Student: The target is a helix-turn-helix transcriptional regulator from Eubacteriales: MNEFLLKFRKEKKLTQEEFSDLLGITLTYYSKIELGLRNPSYNFLNKFKSAFPNASIDDIFFRQYVHEMCS

The starting minibinder is: SSKMRAIRILYALLLHVHRSVQEAKIYPNEPDGESEVYTPEQTADLLKIRGDEEGVNFSDNQIDRIATLIVEIAKLPKPEKEFHKIVAVLQ

Structure prediction before any mutation:
């Protein structure tokens, strides 16, 4: 589960379907990214940054790797 | 420190690109490039974006060299063993 992405979507008060439609990606792909089962592609990250230019891609999608390095 | 932030960015990006390589093998027929392997150009763009978010300035030469190395090393089964080669570009 990507808790940061989940929180971000819920703060926008959007369903997974509404959020995936906003990003222009499939609901299936989005739901797997939110569950942590799929890696976000470059295309996904670019669309996310375009839809939410003030959001931090680092905080939402890359913070999970830092824990592995420091532990 | 600025160097430690840079190292964290590089490691996270290497693992991210490595996961994209792994997923391209598992899901080869995904639509709209959802499981495409990162190109050096895409990796460089993402490195620049993440550097800007964390207040880390990579030179244009470093970005190009690191992006090429990340893409090549990410194809290996244990990319973490070669991470020191990427860090060396920061020197």

How does it sit?

Tutor: Every structure and binding outcome here is computed, not measured. The binder's first helix lies against target Phe62, Tyr65 and Met69, with its His16 hydrogen-bonding to target Asn39 and Pro40. A loop reaches target Tyr29, Arg38 and Tyr42. The second helix runs from target Tyr42 to the acidic Asp58 and Asp59. Each binder mutant is compared with the template, the best design so far.

Student: What about methionine 4 to isoleucine with aspartate 45 to asparagine?

Tutor: The pair is predicted to be neutral. Position 4 has no lasting target contact either way. Asn45 keeps aspartate's packing and hydrogen bond with target Tyr42, so the charge seems dispensable.

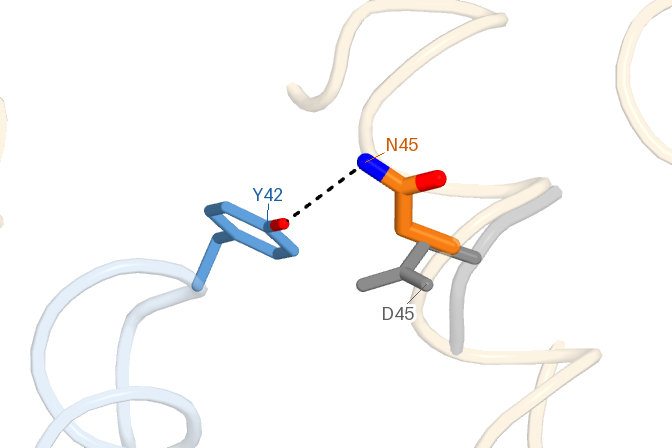
Aspartate 45 to asparagine beside target Tyr42, with the old side chain gray, the new orange and target residues blue. Dashes in these pictures mark polar contacts in a single prediction; the discussion ignores those that don't recur across predictions.

Student: Arginine 50 to tyrosine?

Tutor: That is predicted to be deleterious. Arg50 rests on target Phe62 and salt-bridges target Asp58; tyrosine keeps Phe62 but trades Asp58 for target Ile57. The rigid ring may fit worse than a flexible chain.

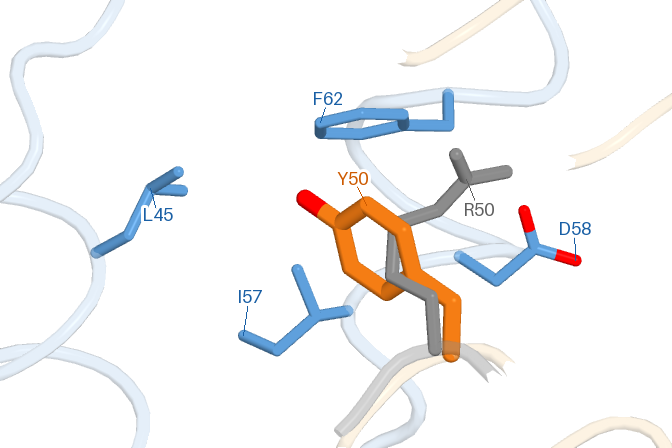
Arginine 50 to tyrosine near target Ile57, Asp58 and Phe62.

Student: Alanine 12 to glutamate with serine 35 to lysine?

Tutor: The prediction is deleterious. Glu12 still lies on target Phe62 and Tyr65 but brings negative charge near target Asp58, a plausible cause. Loop position 35 goes from grazing target Arg38 to no stable contact.

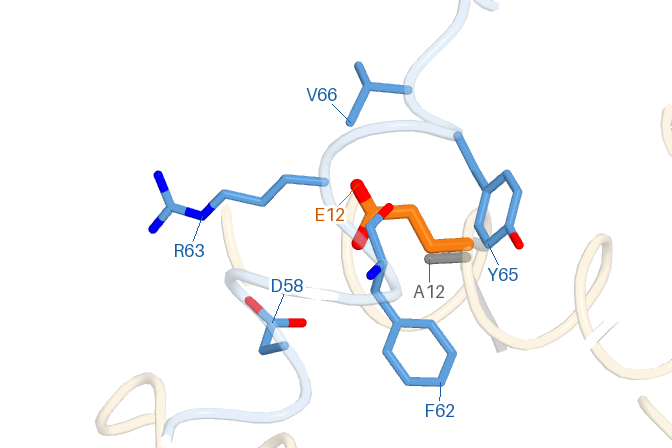
Alanine 12 to glutamate among target Asp58, Phe62, Tyr65 and Val66.

Student: Leucine 15 to glutamine?

Tutor: It is predicted to be neutral. Both side chains lean on target Tyr65, which apparently tolerates a polar neighbor here.

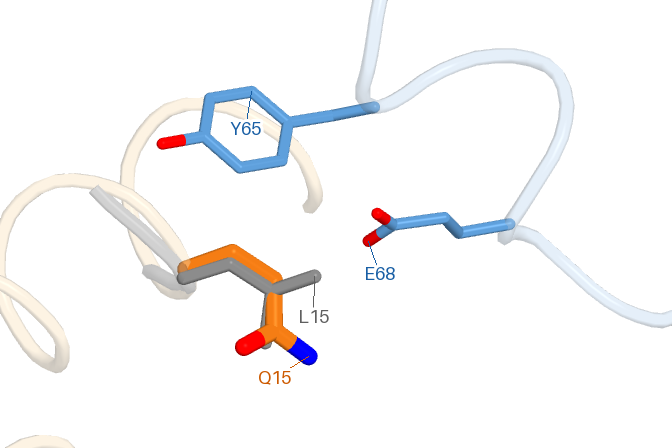
Leucine 15 to glutamine beside target Tyr65 and Glu68.

Student: Tyrosine 38 to tryptophan?

Tutor: This is predicted to be beneficial and becomes the template. The loop tyrosine's hydrogen bonds to the backbone of target Pro40 and Tyr42 go, but tryptophan retains packing on target Ser41 and Tyr42 and reaches Leu45. Its broader nonpolar face probably outweighs those bonds. Binder His16 also gains a hydrogen bond to target Tyr65.

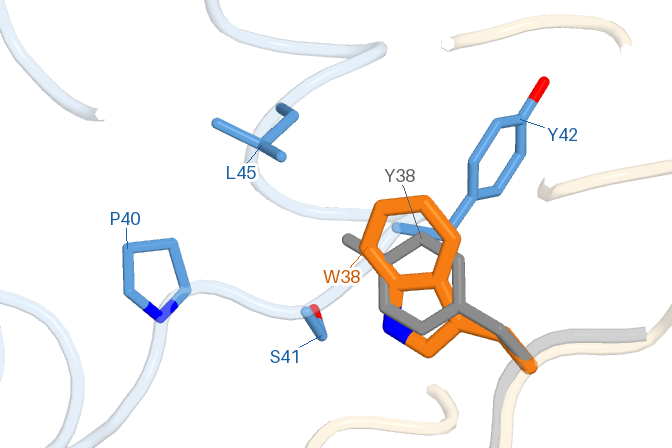
Tyrosine 38 to tryptophan against target Pro40, Ser41, Tyr42 and Leu45.

Student: Aspartate 32 to asparagine, glutamate 34 to leucine, tryptophan 38 to methionine and isoleucine 49 to glutamine?

Tutor: Together they are predicted to be deleterious. Met38 keeps only target Tyr42, and Asn32 loses a backbone hydrogen bond to target Asn43. Leu34 still meets target Tyr29, while position 49 remains marginal. Losing the large ring is one suspect.

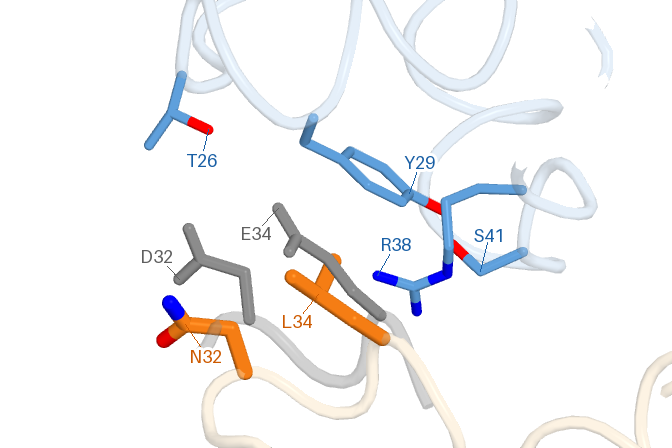
Glutamate 34 to leucine and aspartate 32 to asparagine near target Tyr29, Arg38 and Ser41.

Student: Tyrosine 11 to arginine with tryptophan 38 to tyrosine?

Tutor: This mutant is predicted to be deleterious. Arg11 abandons target Met69, and Tyr38 regains a backbone hydrogen bond to target Tyr42 but lacks tryptophan's reach to Leu45. Both remove nonpolar contact, so either could contribute.

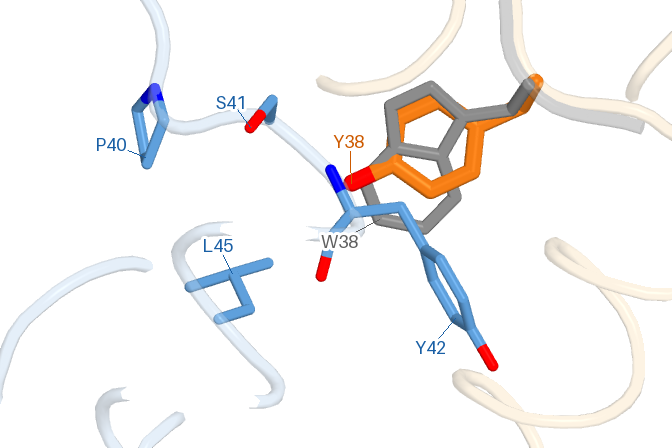
Tryptophan 38 to tyrosine near target Ser41, Tyr42 and Leu45.

Student: Glutamate 23 to glutamine with arginine 50 to methionine?

Tutor: Predicted to be beneficial, this pair joins the template. Gln23, in the first helix, loses a salt bridge to target Arg38 but keeps its packing and its hydrogen bond to target Asn39's backbone. Met50 still packs against target Asp58 and Phe62, while binder Arg8 takes over the Asp58 salt bridge. Neither original bridge seems essential, though the credit cannot be divided.

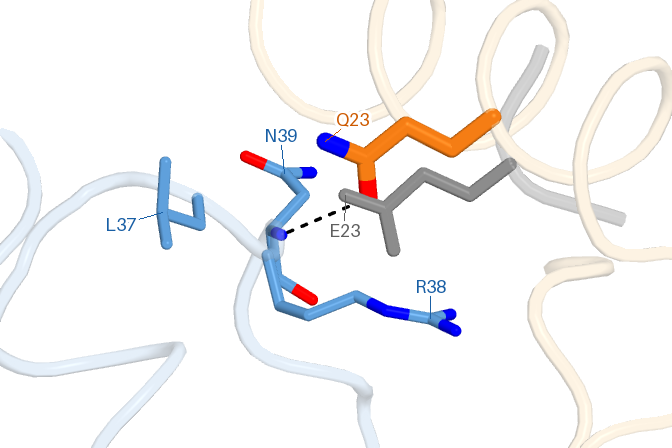
Glutamate 23 to glutamine beside target Leu37, Arg38 and Asn39.

Student: Arginine 8 to histidine with glutamate 54 to tyrosine?

Tutor: The combination is predicted to be deleterious. His8 reduces the salt bridge with target Asp58 to a hydrogen bond. Tyr54 also hydrogen-bonds to Asp58 and removes a like-charge clash, so the lost arginine seems the likelier cause.

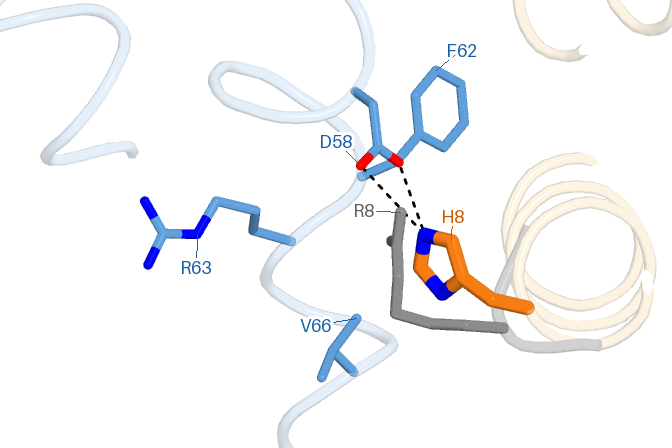
Arginine 8 to histidine near target Asp58, Phe62 and Val66.

Student: Alanine 12 to serine with glutamate 54 to glutamine?

Tutor: These are predicted to be neutral. Small Ser12 preserves alanine's packing and adds a hydrogen bond to target Phe62's backbone. Gln54 replaces repulsion from target Asp58 and Asp59 with hydrogen bonds. The contacts don't explain why no gain follows.

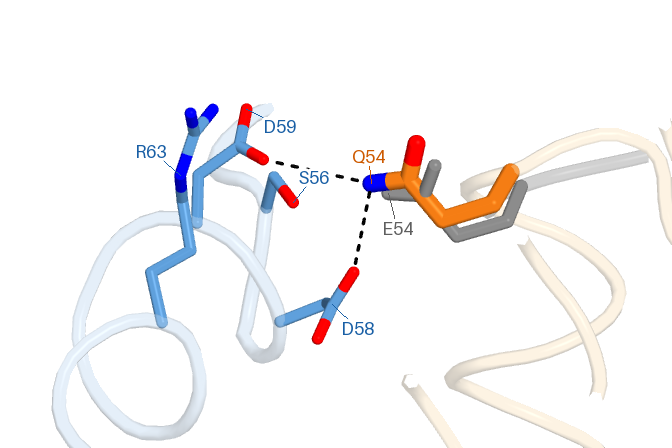
Glutamate 54 to glutamine beside target Asp58 and Asp59.

Student: Tyrosine 11 to phenylalanine, leucine 15 to methionine, glutamate 54 to lysine and glutamate 80 to lysine?

Tutor: The set is predicted to be beneficial, and all four enter the template. Lys54 turns repulsion into salt bridges with target Asp58 and Asp59. Phe11 adds target Glu68 to its Met69 contact, and Met15 stays on target Tyr65. In the fourth helix, previously unengaged position 80 now hydrogen-bonds to target Glu68's backbone. Positive charge plausibly suits this acidic surface, but no single mutation is isolated.

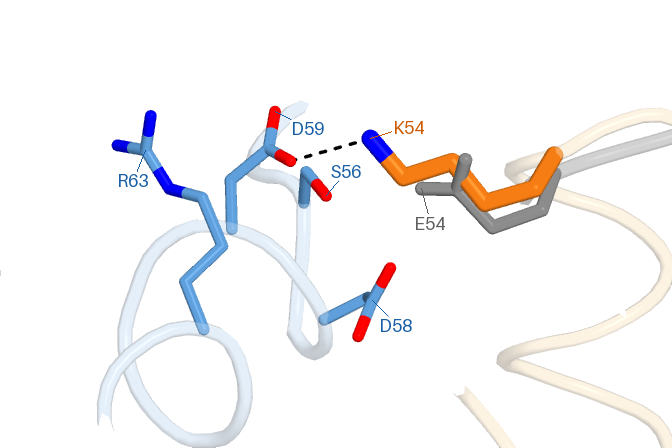
Glutamate 54 to lysine beside target Asp58 and Asp59.

Student: Glutamine 42 to isoleucine with lysine 80 to alanine?

Tutor: They are predicted to be deleterious. Ile42 stays against target Tyr42, but Ala80 loses the bond to target Glu68, and binder Trp38 slips off target Leu45. Either mutation could be responsible.

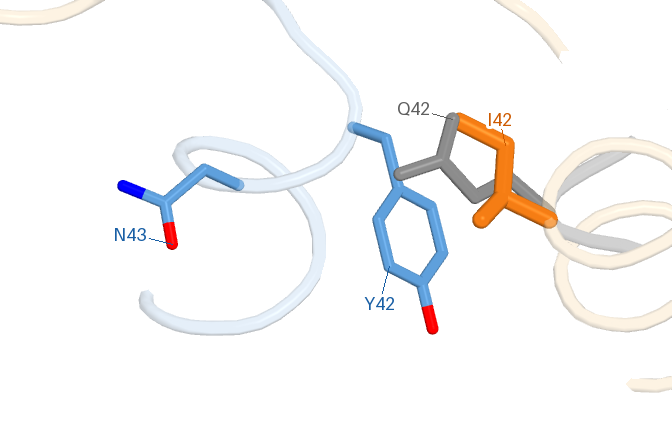
Glutamine 42 to isoleucine beside target Tyr42 and Asn43.

Student: Leucine 13 to isoleucine with isoleucine 49 to valine?

Tutor: Neutral is the prediction. Ile13 only brushes target Phe62, and Val49 only brushes target Lys49. Their predecessors packed more closely, which apparently matters little.

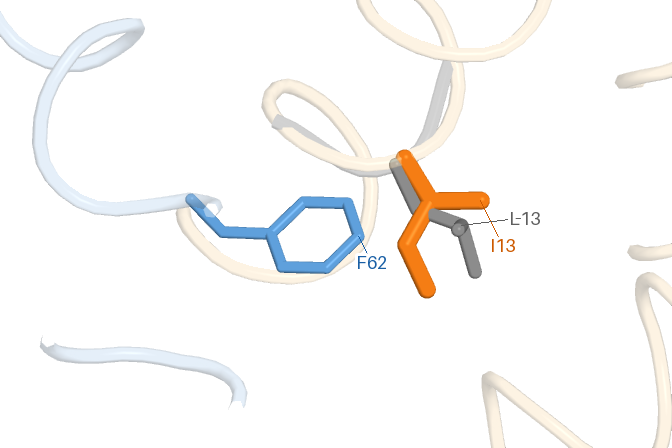
Leucine 13 to isoleucine near target Phe62.

Student: Arginine 19 to lysine, aspartate 45 to glutamate, leucine 46 to phenylalanine and glutamate 53 to arginine?

Tutor: This group is predicted to be deleterious. Lys19 and Glu45 preserve their contacts, but Phe46 leaves target Phe62 for Tyr42 and Leu45. Arg53 exchanges hydrogen bonds to target Ser56 and the Ile57 and Asp58 backbone for one to Ala55's backbone. Binder Arg8 and Lys54 also lose their bridges to target Asp58, suggesting a disrupted network.

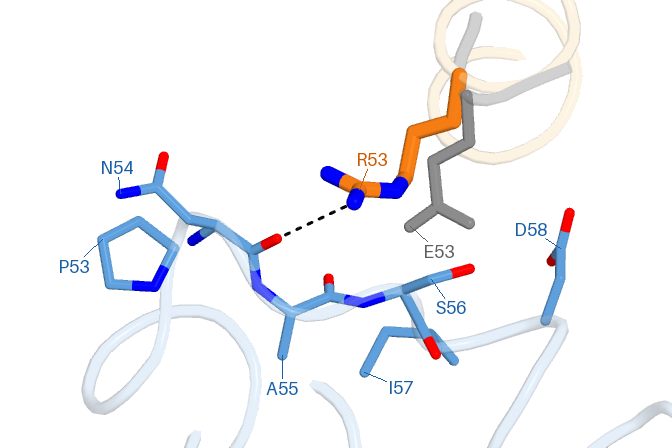
Glutamate 53 to arginine near target Ala55, Ser56, Ile57 and Asp58.

Student: Leucine 13 to isoleucine with isoleucine 49 to methionine?

Tutor: The effect is predicted to be neutral. Ile13 again loosens contact with target Phe62, while Met49 maintains packing on target Lys49. Position 49 seems to accept various nonpolar shapes.

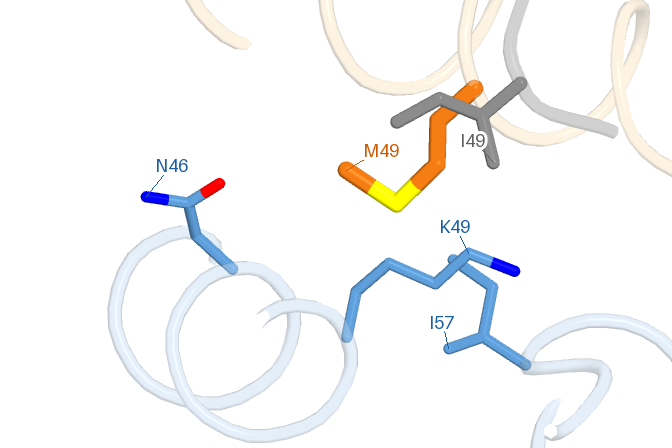
Isoleucine 49 to methionine near target Asn46, Lys49 and Ile57.

Student: Aspartate 45 to glutamate alone?

Tutor: Alone, it is predicted to be neutral. The longer chain keeps the packing and hydrogen bond with target Tyr42, so it probably did not drive the decline of the four-mutation group containing it.

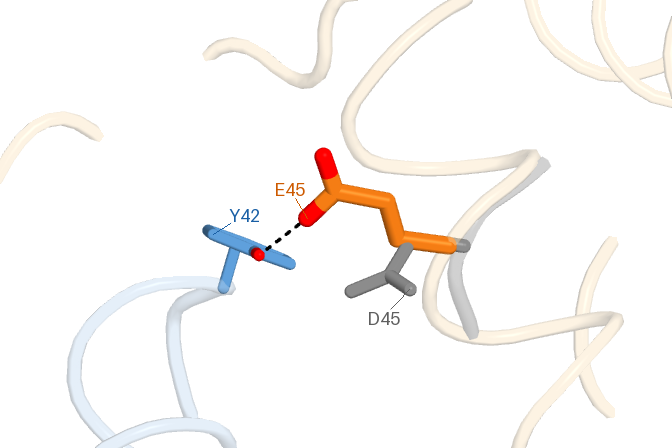
Aspartate 45 to glutamate beside target Tyr42.

Student: Leucine 13 to glutamate with glutamate 30 to aspartate?

Tutor: This is predicted to be strongly deleterious. Leu13 packs against target Phe62 and Glu30 salt-bridges target Arg38, but the mutant has no reliable modelled placement, so its contacts are unknown. A charge at a nonpolar position, or a shortened reach to Arg38, might be responsible.

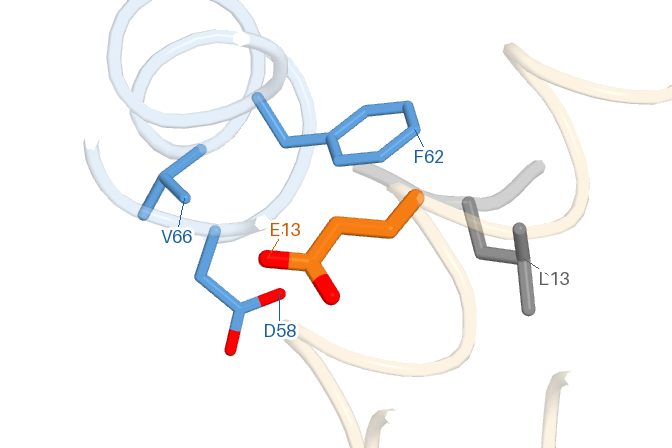
Leucine 13 to glutamate with target Asp58, Phe62 and Val66.

Student: Which design is best overall?

Tutor: The template carrying Phe11, Met15, Gln23, Trp38, Met50, Lys54 and Lys80 is predicted to be far better than the start, with a confidently modelled interface: SSKMRAIRILFALLMHVHRSVQQAKIYPNEPDGESEVWTPEQTADLLKIMGDEKGVNFSDNQIDRIATLIVEIAKLPKPKKEFHKIVAVLQ

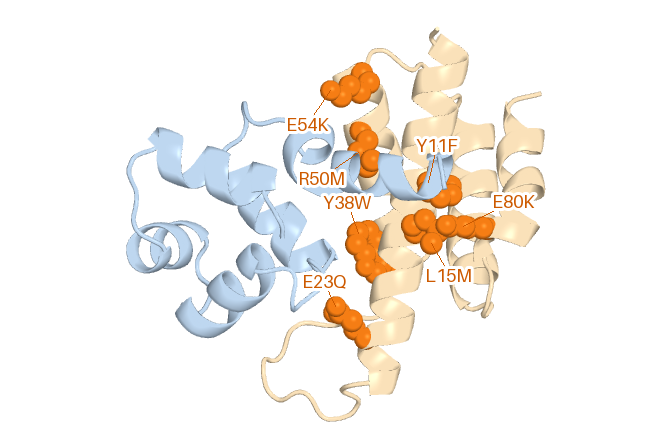
The final complex, target pale blue and binder pale orange, with side chains that differ from the start as orange spheres.

Student: What does this target want from a binder?

Tutor: The predictions favor tryptophan at binder position 38, covering target Tyr42 and Leu45. Around target Phe62, they favor a small residue at 12, nonpolar side chains at 13 and 46, and flexible methionine at 50, with an aromatic at 11 on target Met69.

Target Asp58 and Asp59 appear to suit Arg8 and Lys54, alongside Glu53's hydrogen bonds, and Lys80 reaches target Glu68. Target Arg38 draws acidic loop residues, including Glu30. Binder His16 and Ser20 hold target Asn39, though neither is varied. Positions 15, 45 and 49 look tolerant.

The predictions disfavor tyrosine at 50 and smaller residues at 38. They also caution against glutamate at 12 or 13, arginine at 11 or 53, and losing Arg8 or Lys80, although those warnings come from combined mutations.